# Mutations in a minibinder against ribosomal protein eL30

The target is large ribosomal subunit protein eL30 from Pentapetalae.

Target sequence: MVAAKKTKKTHESINSRLALVMKSGKFTLGYKTVLESLRSNKGKLIIIANNCPPLRKSEIEYYAMLAKVGVHHYNGNNVDLGTACGKYFRVCCLSIIDAGDSDIIKSIPGDH

Starting binder sequence: SNPGGVWTAEDEIELEDIFDEILELMEKINALLEAYKKGIVDKSLFTKKEFKRFVKLLKKAMKLAKKNPDNNAEIKLYRKNKKMIKKIRSQ

Computed backbone of the complex, before any changes:
Amino acid sequence: MVAAKKTKKTHESINSRLALVMKSGKFTLGYKTVLESLRSNKGKLIIIANNCPPLRKSEIEYYAMLAKVGVHHYNGNNVDLGTACGKYFRVCCLSIIDAGDSDIIKSIPGDH
Amino acid sequence: SNPGGVWTAEDEIELEDIFDEILELMEKINALLEAYKKGIVDKSLFTKKEFKRFVKLLKKAMKLAKKNPDNNAEIKLYRKNKKMIKKIRSQ
């Protein structure tokens, strides 16, 4: 009942913050480059779409734990996340390297 | 959310691997589509050879992705992109 309204509100909030990162910050998109950002200690926050394959999700979470980087599980699929990033392709996961003008890292510190 | 067929962890990894291969083309596709949105047709941004590569990878991805309705949104997205690129390149 209220969940659908809350879900839409949550998507809009994080989507606005993501759009600002895309305009003013530094990031990488996709599984391989996300892992690379964690191995090089450049990633500050990881966002994973809700349909990321469990094996890849677990691997990303493990590397994020080692790097002490938060992981946020996006409340939308890889198409929703891609659209939020302003892309014409799906985004299964992404790494924020520099939030730019966005407060996304402070506002959404990751849920593991 | 429940598909009519069996979707395995192996299928998920294979699909993601195909999309990782497509990723190399994504910046060029984005450039082509963004220019077109502004009314600019510039075929050099994403060539015919690159489009053929994209189509081959997309066919492979679509065959695999049909096993799981949760993939329908991404399939719809890439079909839309394919149609748009084909339209732009035919001009």

All structures and effects on binding described here are computed predictions, not laboratory measurements.

## The first helix and target Tyr88

What happens when the binder takes Met26Gly and Leu33Phe together? The starting design has no reliably modelled position on the target, so the old contacts are unknown. The pair is predicted to boost binding greatly, making this the best design so far. Phe33 rests against target Tyr88, while Gly26 grazes target Phe89. Aromatic packing, relief of crowding or both may be responsible.

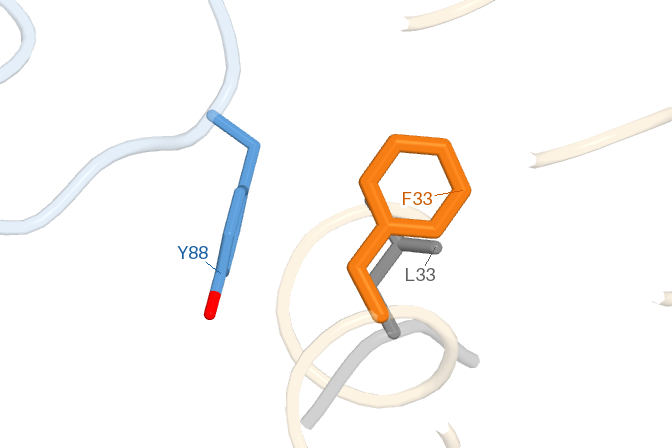
Leu33Phe beside target Tyr88, with the old side chain gray, the new one orange and target residues blue. Dashes in these pictures mark polar contacts in a single prediction; the text goes by what most predictions agree on, which may be fewer bonds.

What does Asn30Asp do? Binder Asn30 lies against target Lys87 and Tyr88 and hydrogen-bonds to the backbone of Gly86 and Tyr88. The mutation is predicted to diminish binding. Asp30 forms a salt bridge with target Lys87 but loses the backbone bonds, probably because a carboxylate cannot donate hydrogen bonds as an amide does.

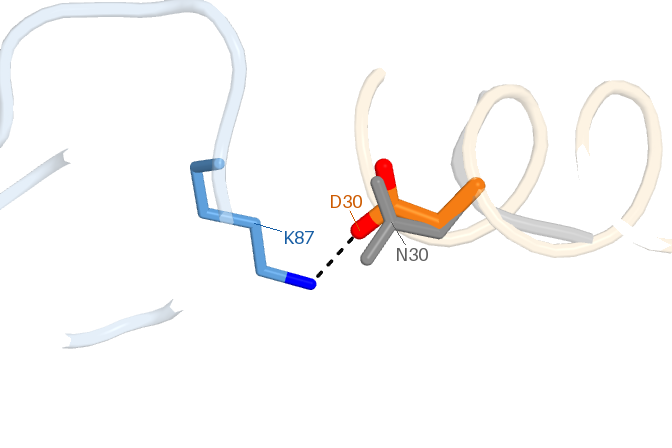
Asn30Asp near target Lys87, with the old binder laid onto the new pose.

How do Glu16Trp and Phe33Met fare? Binder Glu16 touches target Pro53 and forms salt bridges with Arg56 and Arg90, while Phe33 meets target Tyr88. Together they are predicted to destabilize the complex. Trp16 contacts target Pro53, Arg90 and Cys92, and Met33 stays on target Tyr88. Lost charge pairing or poorer packing around that tyrosine could explain the cost.

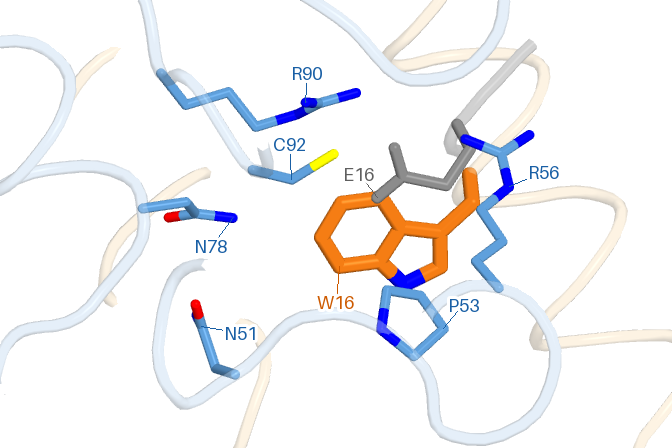
Glu16Trp among target Pro53, Arg56, Arg90 and Cys92.

What about Phe19Ile with Lys37Leu? Binder Phe19 leans on target Arg90, and Lys37 on target Tyr88. This combination is predicted to diminish binding sharply. The mutant has no dependable placement, and the effects of removing the ring and the charge cannot be separated.

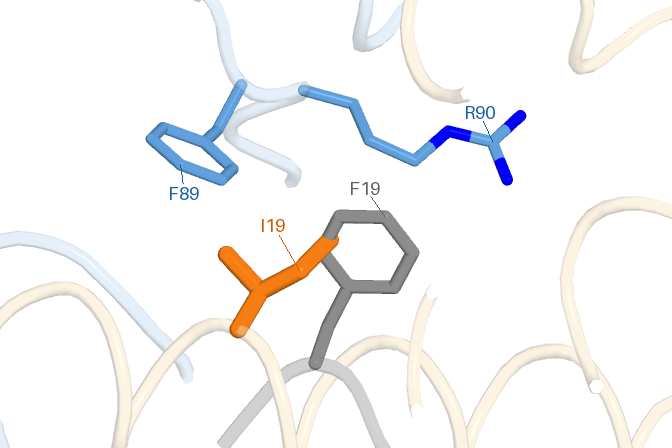
Phe19Ile beside target Phe89 and Arg90.

## The third helix

What follows from Asn81Met? Binder Asn81 hydrogen-bonds to the backbone of target Tyr88. The swap is predicted to destabilize the complex severely. No convincing arrangement emerges, plausibly because methionine cannot replace the amide's bond.

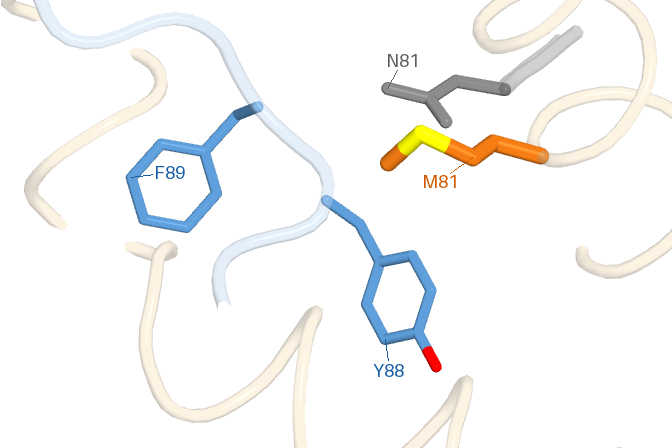
Asn81Met beside target Tyr88 and Phe89.

Does Leu77Lys matter? Binder Leu77 sits against target Val79, Phe89 and Arg90. Predicted binding is essentially unchanged, and the best design so far keeps leucine. Lys77 only brushes target Val79, but the binder shifts, pairing its Glu12 with target Arg90 while its Glu16 trades target Arg56 for Asn78. The new contacts may offset the lost ones.

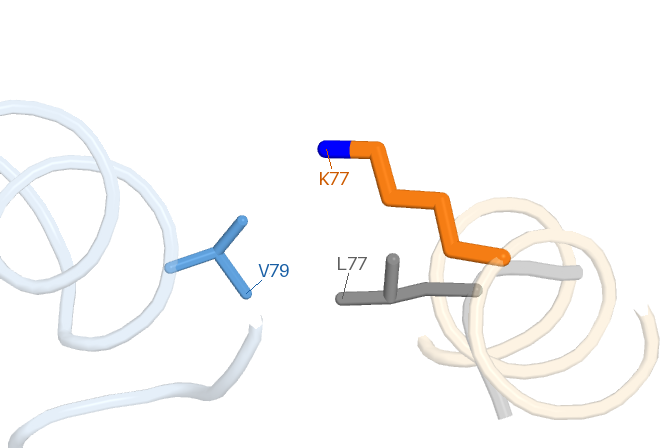
Leu77Lys near target Val79, with the old binder laid onto the new pose.

What is the effect of Glu74Leu? Binder Glu74 makes a hydrogen bond to target Asn78 and a salt bridge with Arg90. Leucine is predicted to diminish binding. It still touches target Arg90, but nonpolar contact apparently does not repay the loss of the polar links.

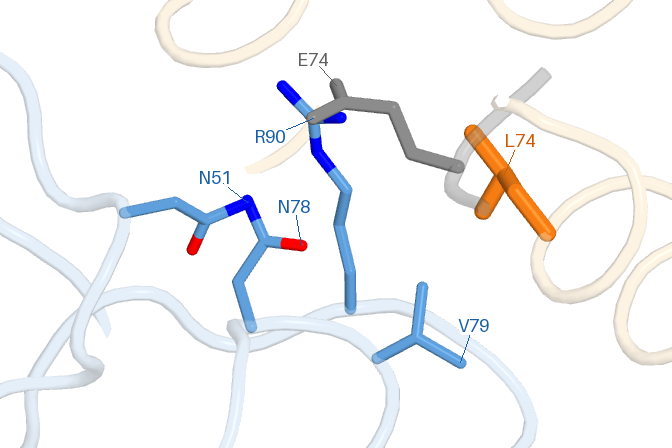
Glu74Leu among target Asn51, Asn78, Val79 and Arg90.

And Glu74Lys? This reverses the charge that faces target Asn78 and Arg90. It is predicted to destabilize the complex greatly. The binder can no longer be placed with confidence, and repulsion from the target's arginine is a likely cause.

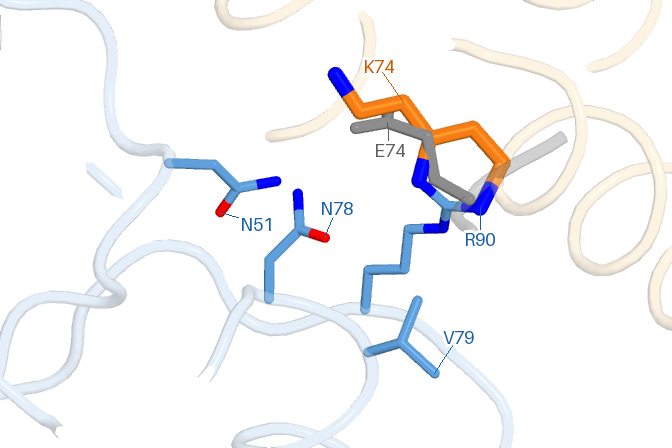
Glu74Lys among target Asn51, Asn78, Val79 and Arg90.

## Around target Pro53, Phe89 and Arg90

What does Glu12Phe bring? Binder Glu12, early in the first helix, touches target Pro53. The mutation is predicted to boost binding strongly, and it joins Gly26 and Phe33 in the best design so far. Phe12 nestles among target Tyr31, Pro53, Arg56 and Cys92, a patch that seems to suit a nonpolar ring. Binder Glu16 leaves target Arg56 and bonds to the backbone of Tyr31, while binder Ile13 and Phe19 reach target Tyr31 and Leu29, respectively.

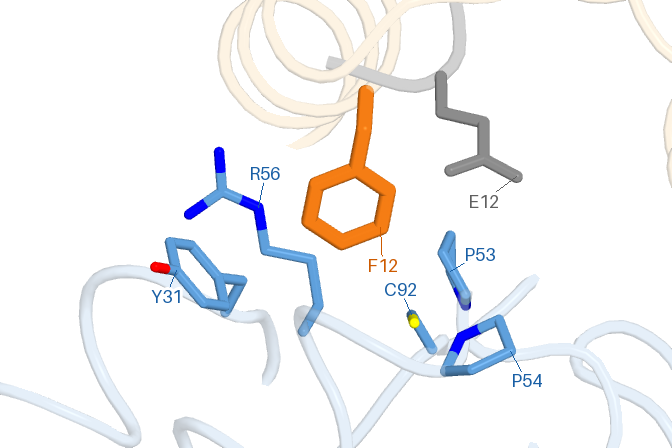
Glu12Phe among target Tyr31, Pro53, Arg56 and Cys92.

How does Gly26Trp compare? Binder Gly26 makes only glancing contact with target Phe89. Tryptophan is predicted to diminish binding markedly. It lies against Phe89, but binder Ile22 loses its own contact there, suggesting that the bulky ring disturbs a close fit.

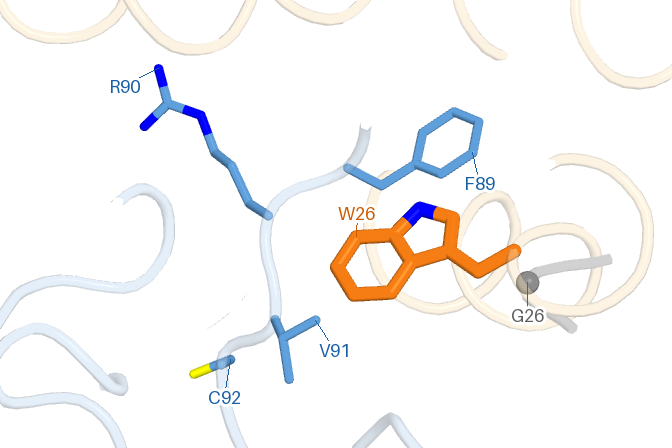
Gly26Trp near target Phe89, Arg90, Val91 and Cys92, with the old binder laid onto the new pose.

What comes of Tyr78Val? From the binder's third helix, Tyr78 hydrogen-bonds to target Arg90. The change is predicted to destabilize the complex heavily. No trustworthy pose remains, perhaps because valine has neither the reach nor the hydroxyl for that bond.

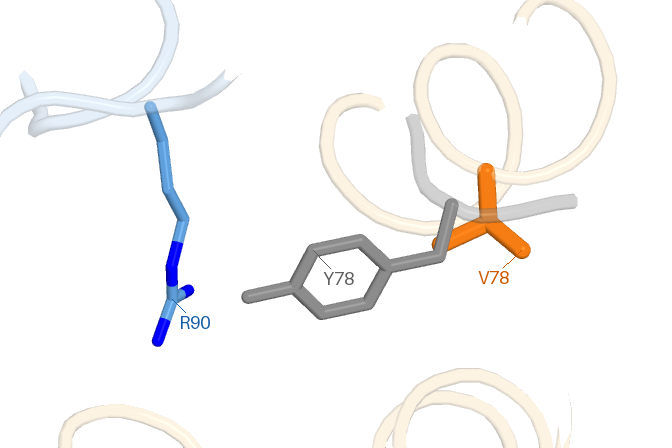
Tyr78Val beside target Arg90.

What if Phe12Glu is paired with Ile22Met? Binder Phe12 occupies the patch around target Tyr31 and Pro53, and Ile22 touches target Phe89. The pair is predicted to diminish binding greatly. Glu12 retains only target Pro53, and Met22 finds no lasting contact. Given the earlier Glu12Phe result, losing the ring probably explains much of this, though Met22 may contribute.

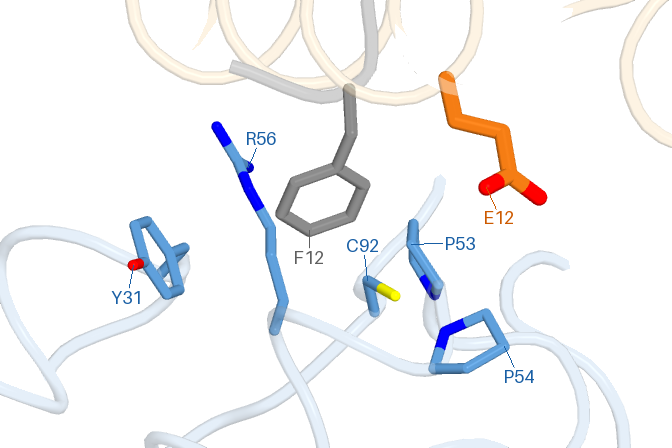
Phe12Glu among target Tyr31, Pro53, Arg56 and Cys92.

## Polar contacts at target Asn78 and Tyr88

What does Glu74Asp change? Binder Glu74 links target Asn78 and Arg90, and aspartate carries the same charge on a shorter arm. The mutation is predicted to destabilize the complex severely. The mutant lacks a credible docking position, which suggests that reach matters here as well as charge.

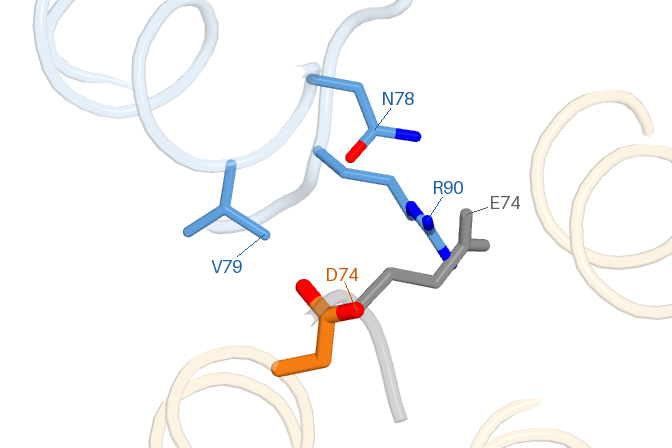
Glu74Asp among target Asn78, Val79 and Arg90.

How do Lys37Met and Asn81Ala behave together? Both original binder residues hydrogen-bond to target Tyr88, with Asn81 engaging its backbone. The mutations are predicted to diminish binding steeply. The binder's position becomes uncertain; neither new side chain can supply the old bond, and either loss could be to blame.

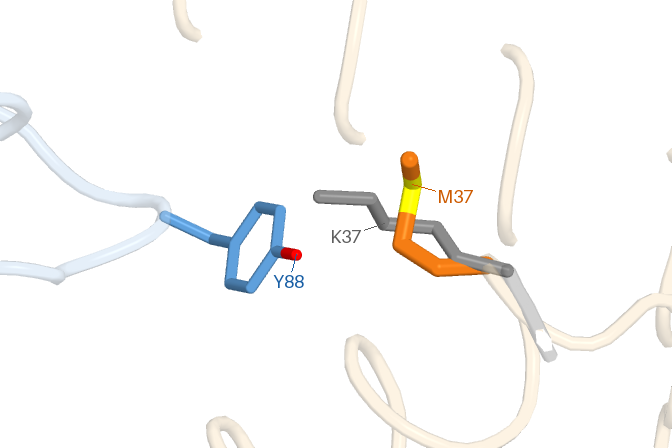
Lys37Met beside target Tyr88, with the mutant laid onto the earlier design's pose.

What about Asn81Tyr alone? A large polar ring replaces the binder amide that bonds to the backbone of target Tyr88. This is predicted to destabilize the complex greatly. No reliable pose is found, as with methionine, so the site probably needs a compact hydrogen-bonding group.

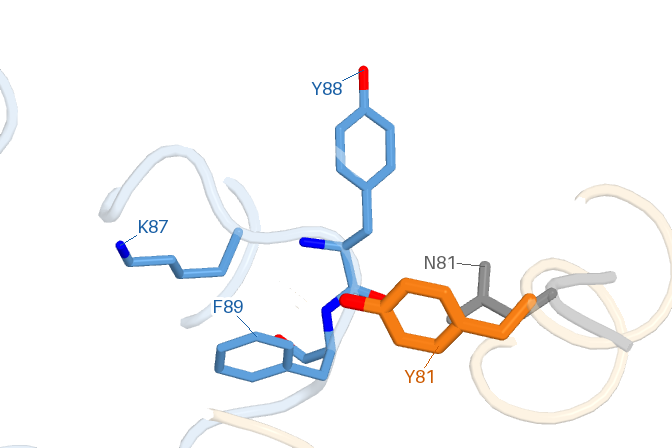
Asn81Tyr near target Lys87, Tyr88 and Phe89, with the mutant laid onto the earlier design's pose.

## The first helix near target Leu29, Tyr31 and Arg90

Where does Phe19Glu lead? Binder Phe19 spans target Leu29, Gly30, Phe89 and Arg90. Glutamate is predicted to diminish binding sharply. It forms a salt bridge with Arg90 but gives up the other partners, and binder Phe12 loses much of its packing. An extra charge pair seems a poor exchange for the ring's broad contact.

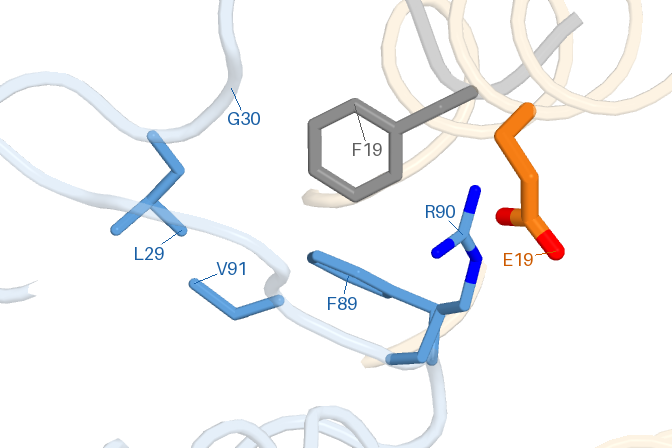
Phe19Glu among target Leu29, Gly30, Phe89 and Arg90.

What happens with Glu16Gln? Binder Glu16 rests on target Tyr31, bonds to its backbone and pairs with target Arg90. The neutral amide is predicted to destabilize the complex drastically. No well-defined pose results, and since the two side chains are similar in size, the missing charge is the likely reason.

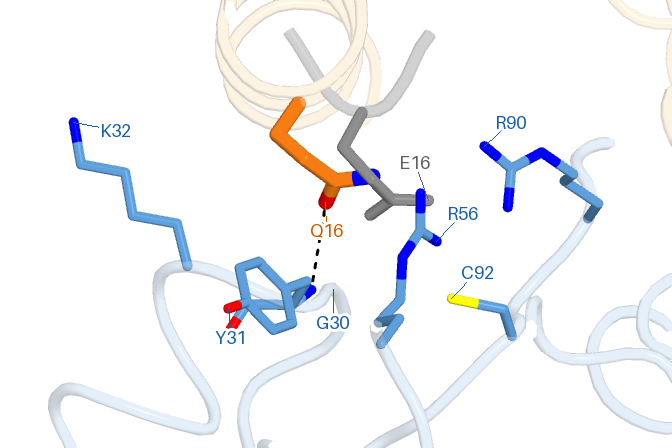
Glu16Gln among target Tyr31, Lys32, Arg56 and Arg90.

What do Leu15Ser and Glu27Gln do? Binder Leu15 skims target Arg90, and Glu27 forms a salt bridge with target Lys87. Jointly they are predicted to diminish binding. Ser15 hydrogen-bonds to target Arg90, but binder Tyr78 loses its bond there, and Gln27 has no consistent partner. Competition for the arginine or the missing salt bridge may be the cause.

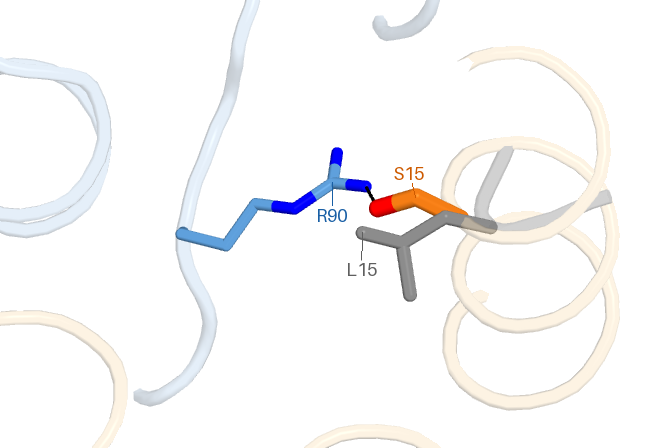
Leu15Ser beside target Arg90.

How does Phe12Tyr with Leu23Lys turn out? Binder Phe12 contacts target Tyr31, Pro53, Arg56 and Cys92, while Leu23 meets target Leu29 and Phe89. The pair is predicted to destabilize the complex strongly. Tyr12 keeps only target Pro53, whereas Lys23 retains its neighbours and bonds to the backbone of target Leu29. The added hydroxyl may fit badly, or the charge may be costly in nonpolar surroundings.

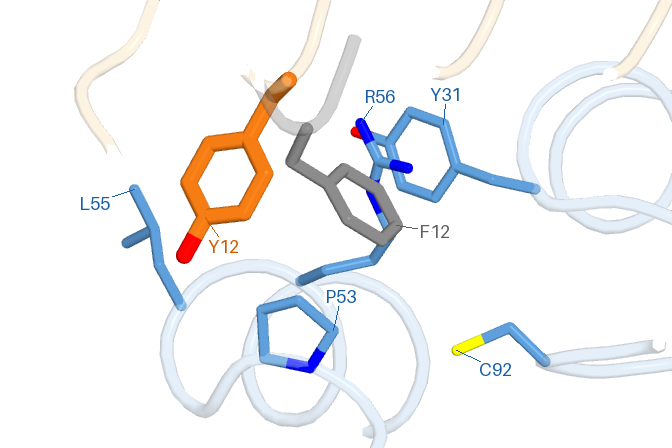
Phe12Tyr among target Tyr31, Pro53, Arg56 and Cys92.

## The whole interface

The best design overall carries Glu12Phe, Met26Gly and Leu33Phe. Together they are predicted to boost binding greatly over the start, with a confidently modelled interface.

Its sequence: SNPGGVWTAEDFIELEDIFDEILELGEKINALFEAYKKGIVDKSLFTKKEFKRFVKLLKKAMKLAKKNPDNNAEIKLYRKNKKMIKKIRSQ

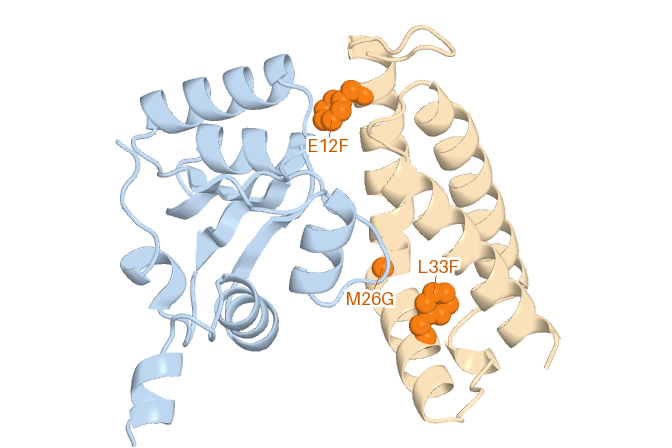
The final complex, with the target pale blue, the binder pale orange and side chains that differ from the start as orange spheres.

What does this target want from a binder? The predictions favor phenylalanine at binder position 12, against target Tyr31 and Pro53, and at 19, between target Leu29 and Arg90. They also favor Gly26 and Phe33 as a pair, facing target Phe89 and Tyr88. Binder Ile22, Leu23 and Leu77 add nonpolar contact with target Phe89, although position 77 tolerates lysine.

Among the binder's polar residues, they favor glutamates at 16 and 74 and tyrosine at 78 around target Arg90, with asparagines at 30 and 81 bonding to the target backbone at Gly86 and Tyr88. They argue against great bulk at 26, glutamate at 12 or 19, neutralizing Glu16 or Glu74, shortening Glu74 or reversing its charge, and exchanging backbone hydrogen bonds for a salt bridge or a larger side chain.